# A nanobody against a Solitalea ATPase

The target is an ATPase from Solitalea, possibly a single domain of it: MNKVSYKTEINAPTEKVWSVLWEDKTYRDWSGVFHPENHIVSDWEVGGRILFVDNKGNGAFAQIIENTPNEFMSFKHLGWVGDWKELPLDYEVTINGKVMRWTEVTESYLLHEKNGITTLTVEMVGPKSDWEEYGNVVYPKALQRVKDLAEMN

The starting binder is a nanobody (VHH) of 124 residues: DVQLVESGGGLVHPGGSLRLSCAASGRTDDISAMGWFRQAPGKDREFVAAIRVPTKRTYYADSVQGRFTISRDNDKNSVYLQMNSLKPEDTAVYYCAASDSLVGGWDPDDMDYWGRGTQVTVSS

Modelled complex:
Amino acid sequence: MNKVSYKTEINAPTEKVWSVLWEDKTYRDWSGVFHPENHIVSDWEVGGRILFVDNKGNGAFAQIIENTPNEFMSFKHLGWVGDWKELPLDYEVTINGKVMRWTEVTESYLLHEKNGITTLTVEMVGPKSDWEEYGNVVYPKALQRVKDLAEMN
Amino acid sequence: DVQLVESGGGLVHPGGSLRLSCAASGRTDDISAMGWFRQAPGKDREFVAAIRVPTKRTYYADSVQGRFTISRDNDKNSVYLQMNSLKPEDTAVYYCAASDSLVGGWDPDDMDYWGRGTQVTVSS
């Protein structure tokens, strides 16, 4: 199991940062770094599905492990979505000749506020794969956008 | 590396109390969760209680809710388990555990470090 962690300090309360992270309009904005038109489909229930899909129904799906508002969100990736359908759990996606494996990657968002500053930590834990190198390029950009949105008035 | 050392186990009558302690040493800066698991003879290791370190939020297995209290020393990487109203069913080896990861569930496989365990026996 390998772990990567990304951290940023945001001059806003946890409630604002949480809203930017998970409300539809702002989620589409900051997560657009990953894929244009990316958005969430979920009932937000622990144990339920959370889908990260574009307008064509292509993307990833996960199971929500914990959802503590303004504090902690965690989900475990299970696989891929194609044409609005969950693909078989052993389905593999190849990007640039390499298999991208998100299955069993746990992605967690922790908010902790001290003196009006929110520390946002994003942590990913999973089997070694190309997701580590992809994440190292993309998550810093995504978190900078979250910070920019949260600090706007 | 992180090393975990438990203490405070023993023999107690039903209805009694014990307080377990766990001290962490070594590379403790990155510990994100600490807690307690237990294993009775012939059973799998099961979750008892935990603290998510950055938020201080506490978590309990249903079987111990209301009877056990987990706490953490503000100045040290130490956790305690106050066990009240002990029952024979609480008899087990109790293990301190810790993780470097933000865990989203309290599965033994999510924990990175384990103590050697301390025996708790609840018997007439």
């Amino acid at each position: 199991m390998n772990k990567v962690s990304y951290k940023t300090e945001i001059n806003a309360p946890t409630e604002k940062v949480w809203s930017v992270l998970w409300e539809d309009k702002t989620y589409r904005d900051w997560s657009g770094v990953f894929h244009p038109e990316n958005h969430i489909v979920s009932d937000w229930e622990v144990g339920g599905r959370i889908l990260f899909v574009d307008n064509k129904g292509n993307g990833a799906f996960a199971q929500i492990i914990e959802n503590t508002p303004n504090e902690f969100m965690s989900f475990k990736h299970l696989g891929w979505v194609g044409d609005w359908k969950e693909l078989p759990l052993d389905y593999e996606v190849t990007i640039n000749g390499k298999v991208m494996r998100w299955t069993e990657v746990t992605e967690s968002y922790l908010l902790h506020e001290k003196n009006g500053i929110t520390t946002l930590t994003v942590e990913m834990v999973g089997p070694k794969s190309d997701w580590e190198e992809y994440g190292n390029v993309v998550y810093p950009k995504a978190l900078q956008r979250v910070k920019d949105l949260a600090e706007m008035n | 590396d992180v090393q975990l050392v438990e203490s405070g186990g023993g023999l107690v009558h039903p209805g009694g109390s014990l307080r377990l302690s766990c001290a962490a040493s070594g590379r403790t800066d990155d510990i994100s969760a600490m807690g307690w698991f237990r294993q009775a003879p012939g059973k799998d290791r099961e979750f008892v209680a935990a603290i998510r370190v950055p938020t201080k939020r506490t978590y309990y297995a249903d079987s111990v809710q209301g009877r056990f209290t987990i706490s953490r020393d503000n100045d040290k990487n130490s956790v305690y388990l106050q066990m009240n109203s002990l029952k024979p069913e609480d008899t087990a080896v109790y293990y301190c555990a810790a993780s470097d990861s933000l865990v989203g569930g309290w599965d033994p496989d999510d924990m990175d470090y384990w103590g050697r365990g301390t025996q708790v026996t609840v018997s007439s």

Residues are numbered sequentially along each chain, without an antibody numbering scheme. All structures and effects described here are computed, with each predicted complex judged at its interface, and none is measured.

The site lies on the target's β-strands, where nonpolar Ile65, Phe72 and Leu110 sit among polar and charged residues such as Lys3, Glu66, Glu71, His112 and Glu123. From the binder's CDR2 loop, Arg52 and Tyr59 both engage target Glu66, while Pro54 rests on Leu110. From CDR3, Asp100 makes a backbone hydrogen bond to target Lys3, and Leu102 lies across the strands. Each round makes one replacement in the parent, meaning the best design so far.

## CDR2 along the target's strands

Round 1 tests R52H. In the parent, binder Arg52 forms a salt bridge with target Glu66 and lies against Phe72. The variant is far inferior by the score and is not carried forward. It cannot be placed on the target with confidence, so no contacts can be assigned to His52. Histidine is shorter than arginine and mostly uncharged at neutral pH, which probably makes it a poor partner for the glutamate.

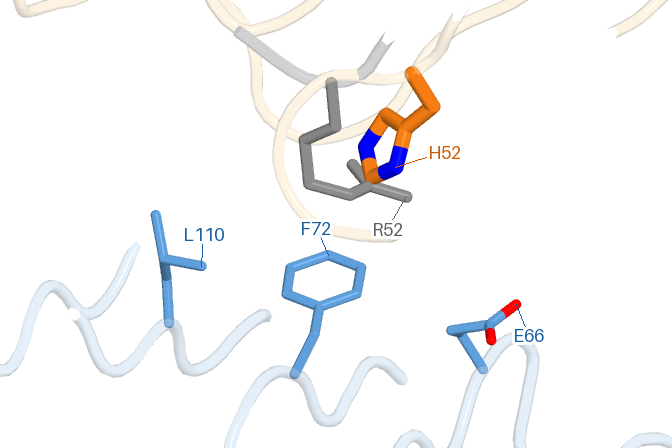
R52H beside target Glu66, Phe72 and Leu110, with the old side chain in gray, the new one in orange and target residues in blue. Only one of the repeated predictions is pictured each time, with dashes for its possible hydrogen bonds; the text follows the consensus of the predictions, so the two can differ.

Round 2 makes T55V, where the binder's threonine only grazes target Glu71 and Leu110. Predicted binding is stronger, and this variant becomes the parent. Val55 packs against Glu71 and His112, although binder Pro54 gives up its packing on Leu110. Valine has nearly the shape of threonine, with a methyl in place of the hydroxyl. It can plausibly settle against these side chains without the cost of stripping water from a polar group.

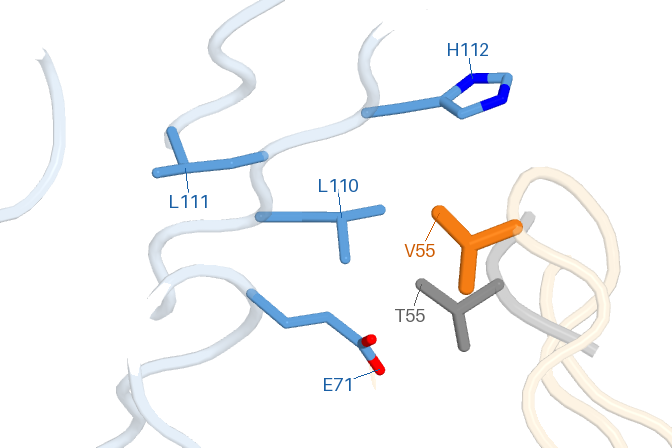
T55V with target Glu71, Leu110, Leu111 and His112.

## CDR3 near target Lys3

In round 3, S101T alters a binder serine that lightly brushes target Lys3, Glu123 and Val125. Predicted affinity is essentially unchanged, so the parent keeps its serine. Thr101 does pack against Lys3 and Val125, but the added methyl seems to bring no net benefit. More contact does not always mean a better interface.

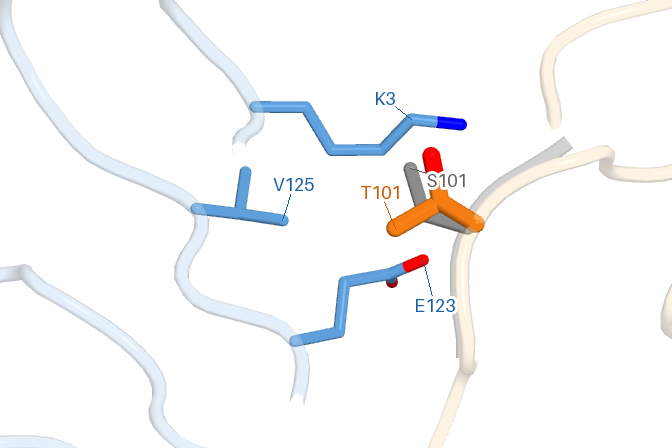
S101T with target Lys3, Glu123 and Val125.

## The CDR2 turn by target His112

Round 4 introduces P54T. In the current parent, the backbone of binder Pro54 is hydrogen bonded to target His112. The predicted effect is strongly negative, and proline stays. The model finds no reliable arrangement for the complex. A backbone bond does not in itself require proline, so the loss may lie in the ring, which restricts the backbone and could hold the turn in shape.

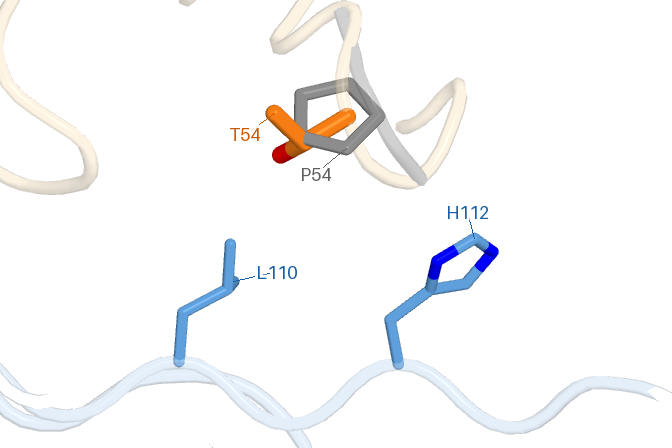
P54T near target Leu110 and His112, with the variant laid onto the parent's pose.

## CDR3 over target Ile65 and Phe72

G104M follows in round 5. Binder Gly104, having no side chain, makes only faint contact with target Ile65, Glu66, Phe72 and Ser74. Predicted affinity decreases, and the replacement is dropped. Met104 packs against Ile65, Phe72 and Ser74, a largely nonpolar patch that should suit its chemistry. Its length may be the difficulty, since a long, flexible chain needs room and loses freedom when confined.

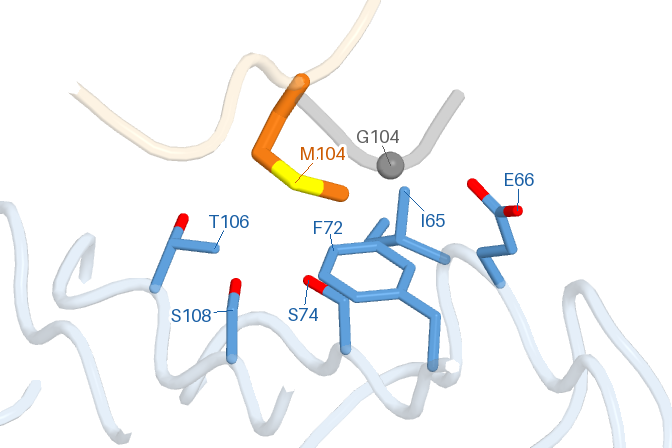
G104M with target Ile65, Glu66, Phe72, Ser74, Thr106 and Ser108.

## CDR2 from target Glu66 to His112

Round 6 returns to binder Arg52 with R52I. In this parent, the arginine pairs with target Glu66 and leans on both Phe72 and Leu110. The replacement is predicted to weaken binding greatly and is set aside. No trustworthy pose emerges. Isoleucine could in principle suit the two nonpolar neighbors, but it offers the glutamate nothing. Together with histidine, it suggests that this position depends on arginine's reach and positive charge.

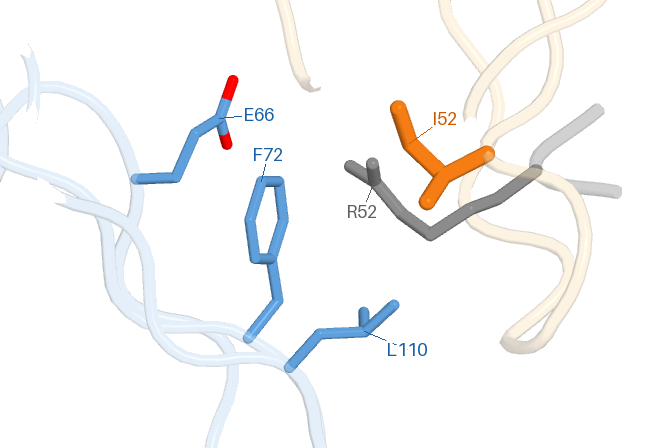
R52I with target Glu66, Phe72 and Leu110.

Round 7 tries P54Y, again at the binder proline whose backbone bonds to target His112. Predicted binding is much weaker, and the parent stands. The variant's position on the target is left uncertain. A large aromatic residue thus fares as poorly as a small polar one, which points to what both lack, the proline ring. Tyrosine's bulk may be a further burden.

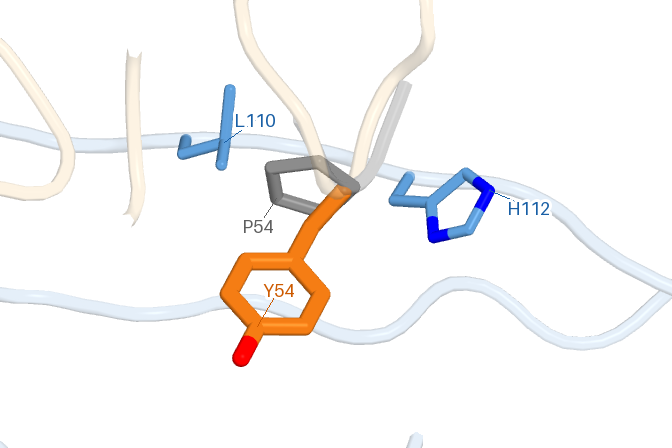
P54Y near target Leu110 and His112, with the variant superimposed on the parent's pose.

## CDR3 at the middle of the site

Round 8 makes L102D. Binder Leu102 packs against target Phe72, Ser108, Leu110 and Glu123, and its backbone hydrogen bonds to Glu123. Predicted affinity falls sharply, so leucine is retained. The aspartate variant has no dependable docking mode from which to read contacts. It would remove nonpolar cover from Phe72 and Leu110 and put a negative charge beside Glu123, and either change could explain the result.

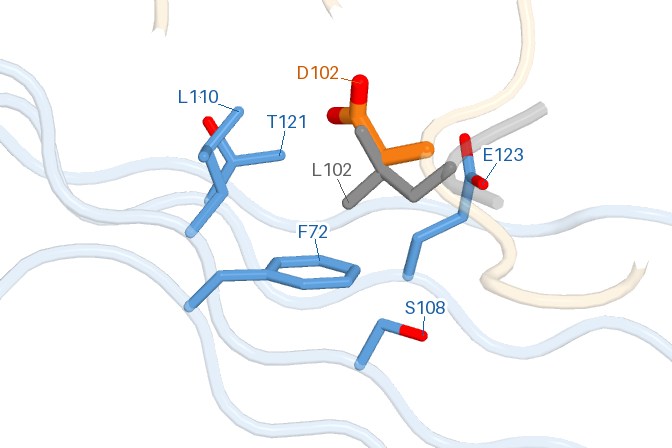
L102D with target Phe72, Ser108, Leu110, Thr121 and Glu123.

## CDR2 beside target Glu71

In round 9, V55E replaces the binder valine that sits against target Glu71 and His112. The variant is inferior by the score, and valine remains. Glu55 packs on Leu110 and His112 but no longer on Glu71, and binder Arg57 also loses its packing against Glu71. Repulsion between the two glutamates is a likely cause. Of threonine, valine and glutamate, the nonpolar residue appears to suit this spot best.

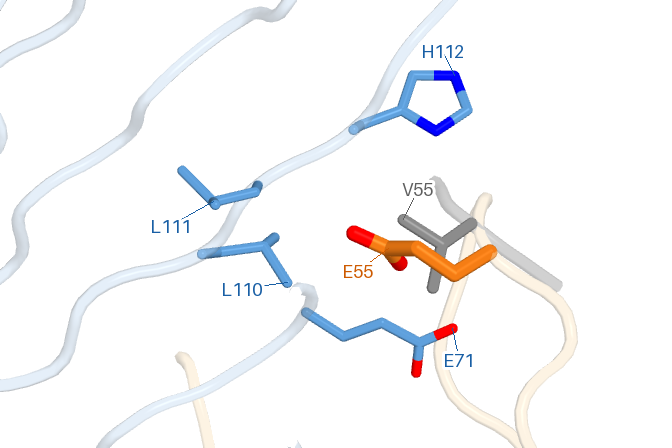
V55E with target Glu71, Leu110, Leu111 and His112.

## The Ile65 and Phe72 patch

Round 10 tests G104A, at the binder glycine that only skims target Ile65, Glu66, Phe72 and Ser74. Predicted affinity increases greatly, and the variant, now carrying T55V+G104A, becomes the parent. Ala104 packs against Ile65 and Phe72, and in CDR2, Val55 gains packing on target Leu110. A single methyl seems enough to fill the gap over this patch without the room that methionine demands. Alanine also limits backbone motion more than glycine does, which may steady the loop.

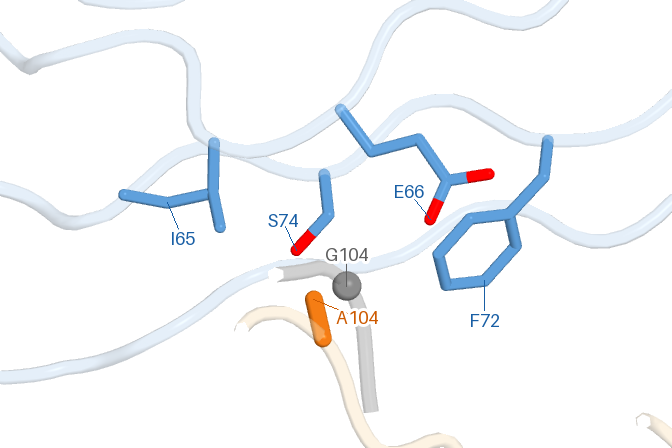
G104A with target Ile65, Glu66, Phe72 and Ser74.

## Target Glu66 and the rim of the interface

Round 11 brings Y59H. Binder Tyr59 hydrogen bonds to target Glu66 and also packs against it. The predicted effect is large and negative, leaving the parent in place. The complex can no longer be modelled with confidence. Histidine can donate a hydrogen bond, but it is shorter than tyrosine and probably cannot deliver one where Glu66 lies.

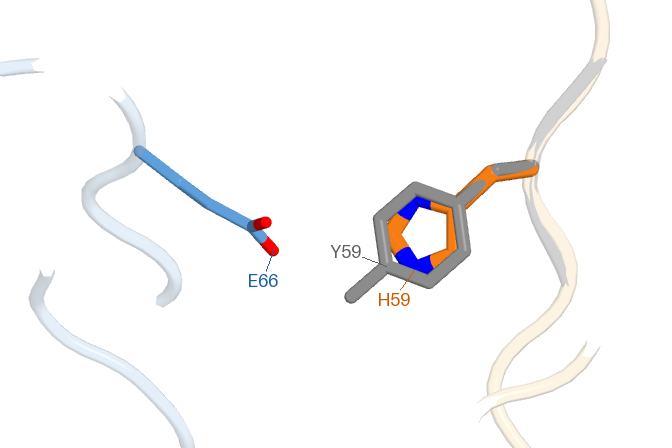
Y59H beside target Glu66, with the variant laid onto the parent's pose.

Round 12 makes M111Y, at a binder CDR3 methionine with no persistent target contact. Predicted binding is far weaker, and the replacement is discarded. Tyr111 makes no lasting contact either, yet the interface shifts. Binder Arg57 trades its packing and salt bridge with target Glu71 for a salt bridge with Glu66 and a hydrogen bond to Thr68. Binder Asp100 gains a salt bridge with Lys3, while Val55 loses its packing on His112. The larger residue may reshape CDR3 and so tilt the binder, and the new polar contacts apparently do not compensate.

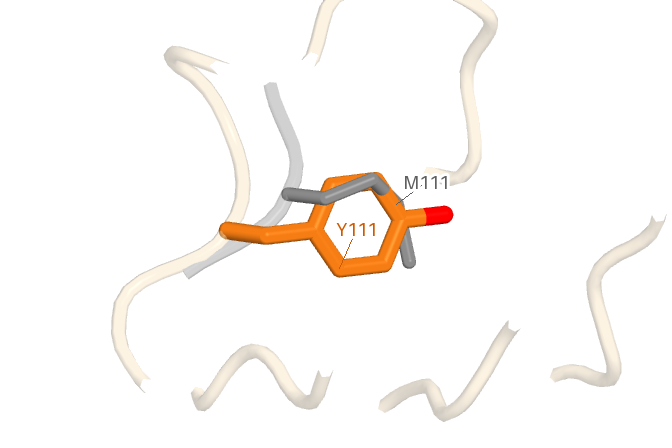
M111Y in the binder, with no target residue close enough to be drawn.

## The contacts at His112, Ile65 and Phe72

Round 13 applies P54T to the parent containing Ala104, in which binder Pro54 packs against target His112. Once again the replacement is predicted to weaken binding severely, and it is not kept. As before, the binder finds no convincing placement. The same result in two backgrounds supports a structural role for the proline.

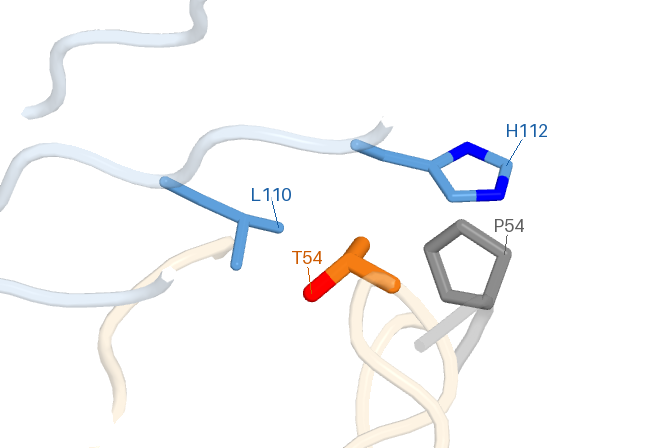
P54T near target Leu110 and His112, with the variant overlaid on the pose of the Ala104 parent.

In round 14, A104I changes the binder alanine resting on target Ile65 and Phe72. The variant is much inferior by the score, so alanine stays. Ile104 keeps those contacts and reaches Thr106 as well, but binder Asp100 loses its backbone hydrogen bond to target Lys3. The branched side chain probably pushes CDR3 out of position. With methionine, it suggests a shallow space that has room for little more than a methyl.

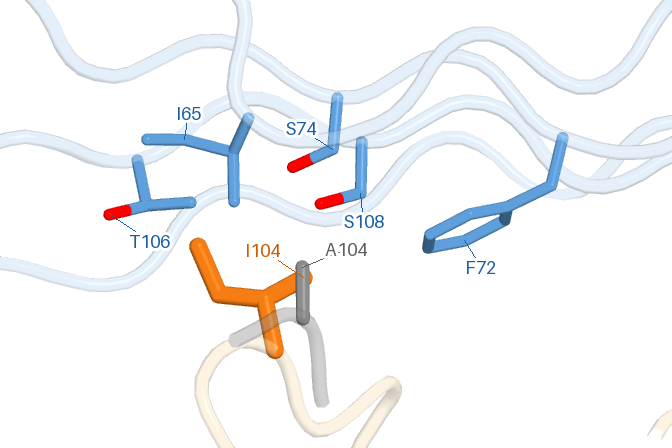
A104I with target Ile65, Phe72, Ser74, Thr106 and Ser108.

## Loop serines behind the interface

Round 15 tests S32A, in the binder's CDR1, where Ser32 has no sustained contact with the target. Predicted affinity decreases steeply, and serine is kept. The variant yields no well-defined complex, and target contacts do not explain why. The hydroxyl might support the loops from within the binder, but that is conjecture.

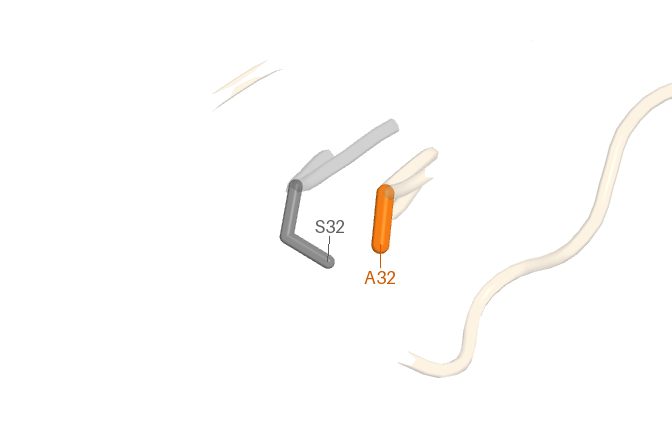
S32A in the binder, with no target residue near enough to be shown.

Round 16 makes S99A, at a binder CDR3 serine that also has no regular target contact. The predicted effect is neutral, and the parent is retained. Ala99 likewise stays clear of the target, and the hydroxyl appears dispensable here. The contrast with Ser32 shows that a lack of target contact does not reveal whether a residue can be changed safely.

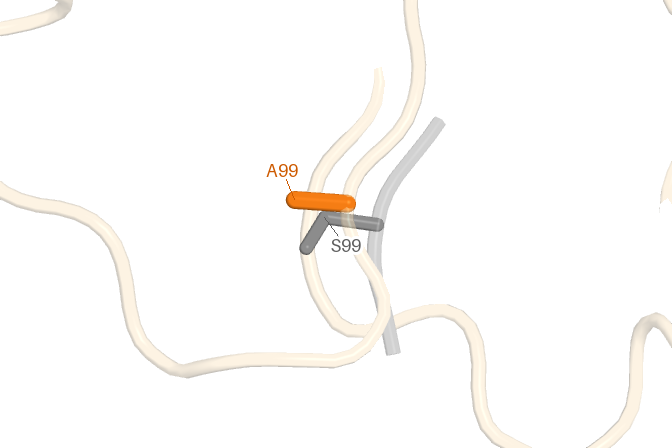
S99A in the binder, with no target residue within drawing range.

## The assembled interface

The best design carries T55V+G104A: DVQLVESGGGLVHPGGSLRLSCAASGRTDDISAMGWFRQAPGKDREFVAAIRVPVKRTYYADSVQGRFTISRDNDKNSVYLQMNSLKPEDTAVYYCAASDSLVAGWDPDDMDYWGRGTQVTVSS

Its interface is modelled with confidence, and its predicted binding is far stronger than that of the starting nanobody.

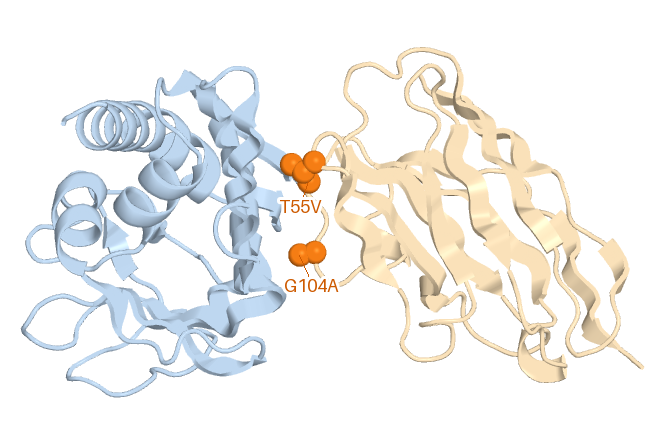
The whole final complex, with the target in pale blue, the binder in pale orange and the side chains that differ from the start as orange spheres.

## What this target wants from a binder

The predictions favor long polar side chains at target Glu66, supplied by binder Arg52 and Tyr59, and a nonpolar one over target Phe72 and Leu110, supplied by Leu102. They also favor proline at binder position 54, next to target His112. Binder Arg57 pairs with target Glu71, and Asp100 and Ser101 hydrogen bond to Lys3, though the individual value of these contacts is not established.

The predicted gains come from small nonpolar additions that fit closely: valine at binder position 55, against target Glu71, Leu110 and His112, and alanine at 104, over Ile65 and Phe72. Threonine at 101 and alanine at 99 make little difference.

The predictions disfavor shorter substitutes for Arg52 or Tyr59, loss of Pro54, acidic residues at 55 or 102 near the target's glutamates, and bulky side chains at 104. They also favor leaving binder Ser32 and Met111 in place, even though neither makes steady contact with the target.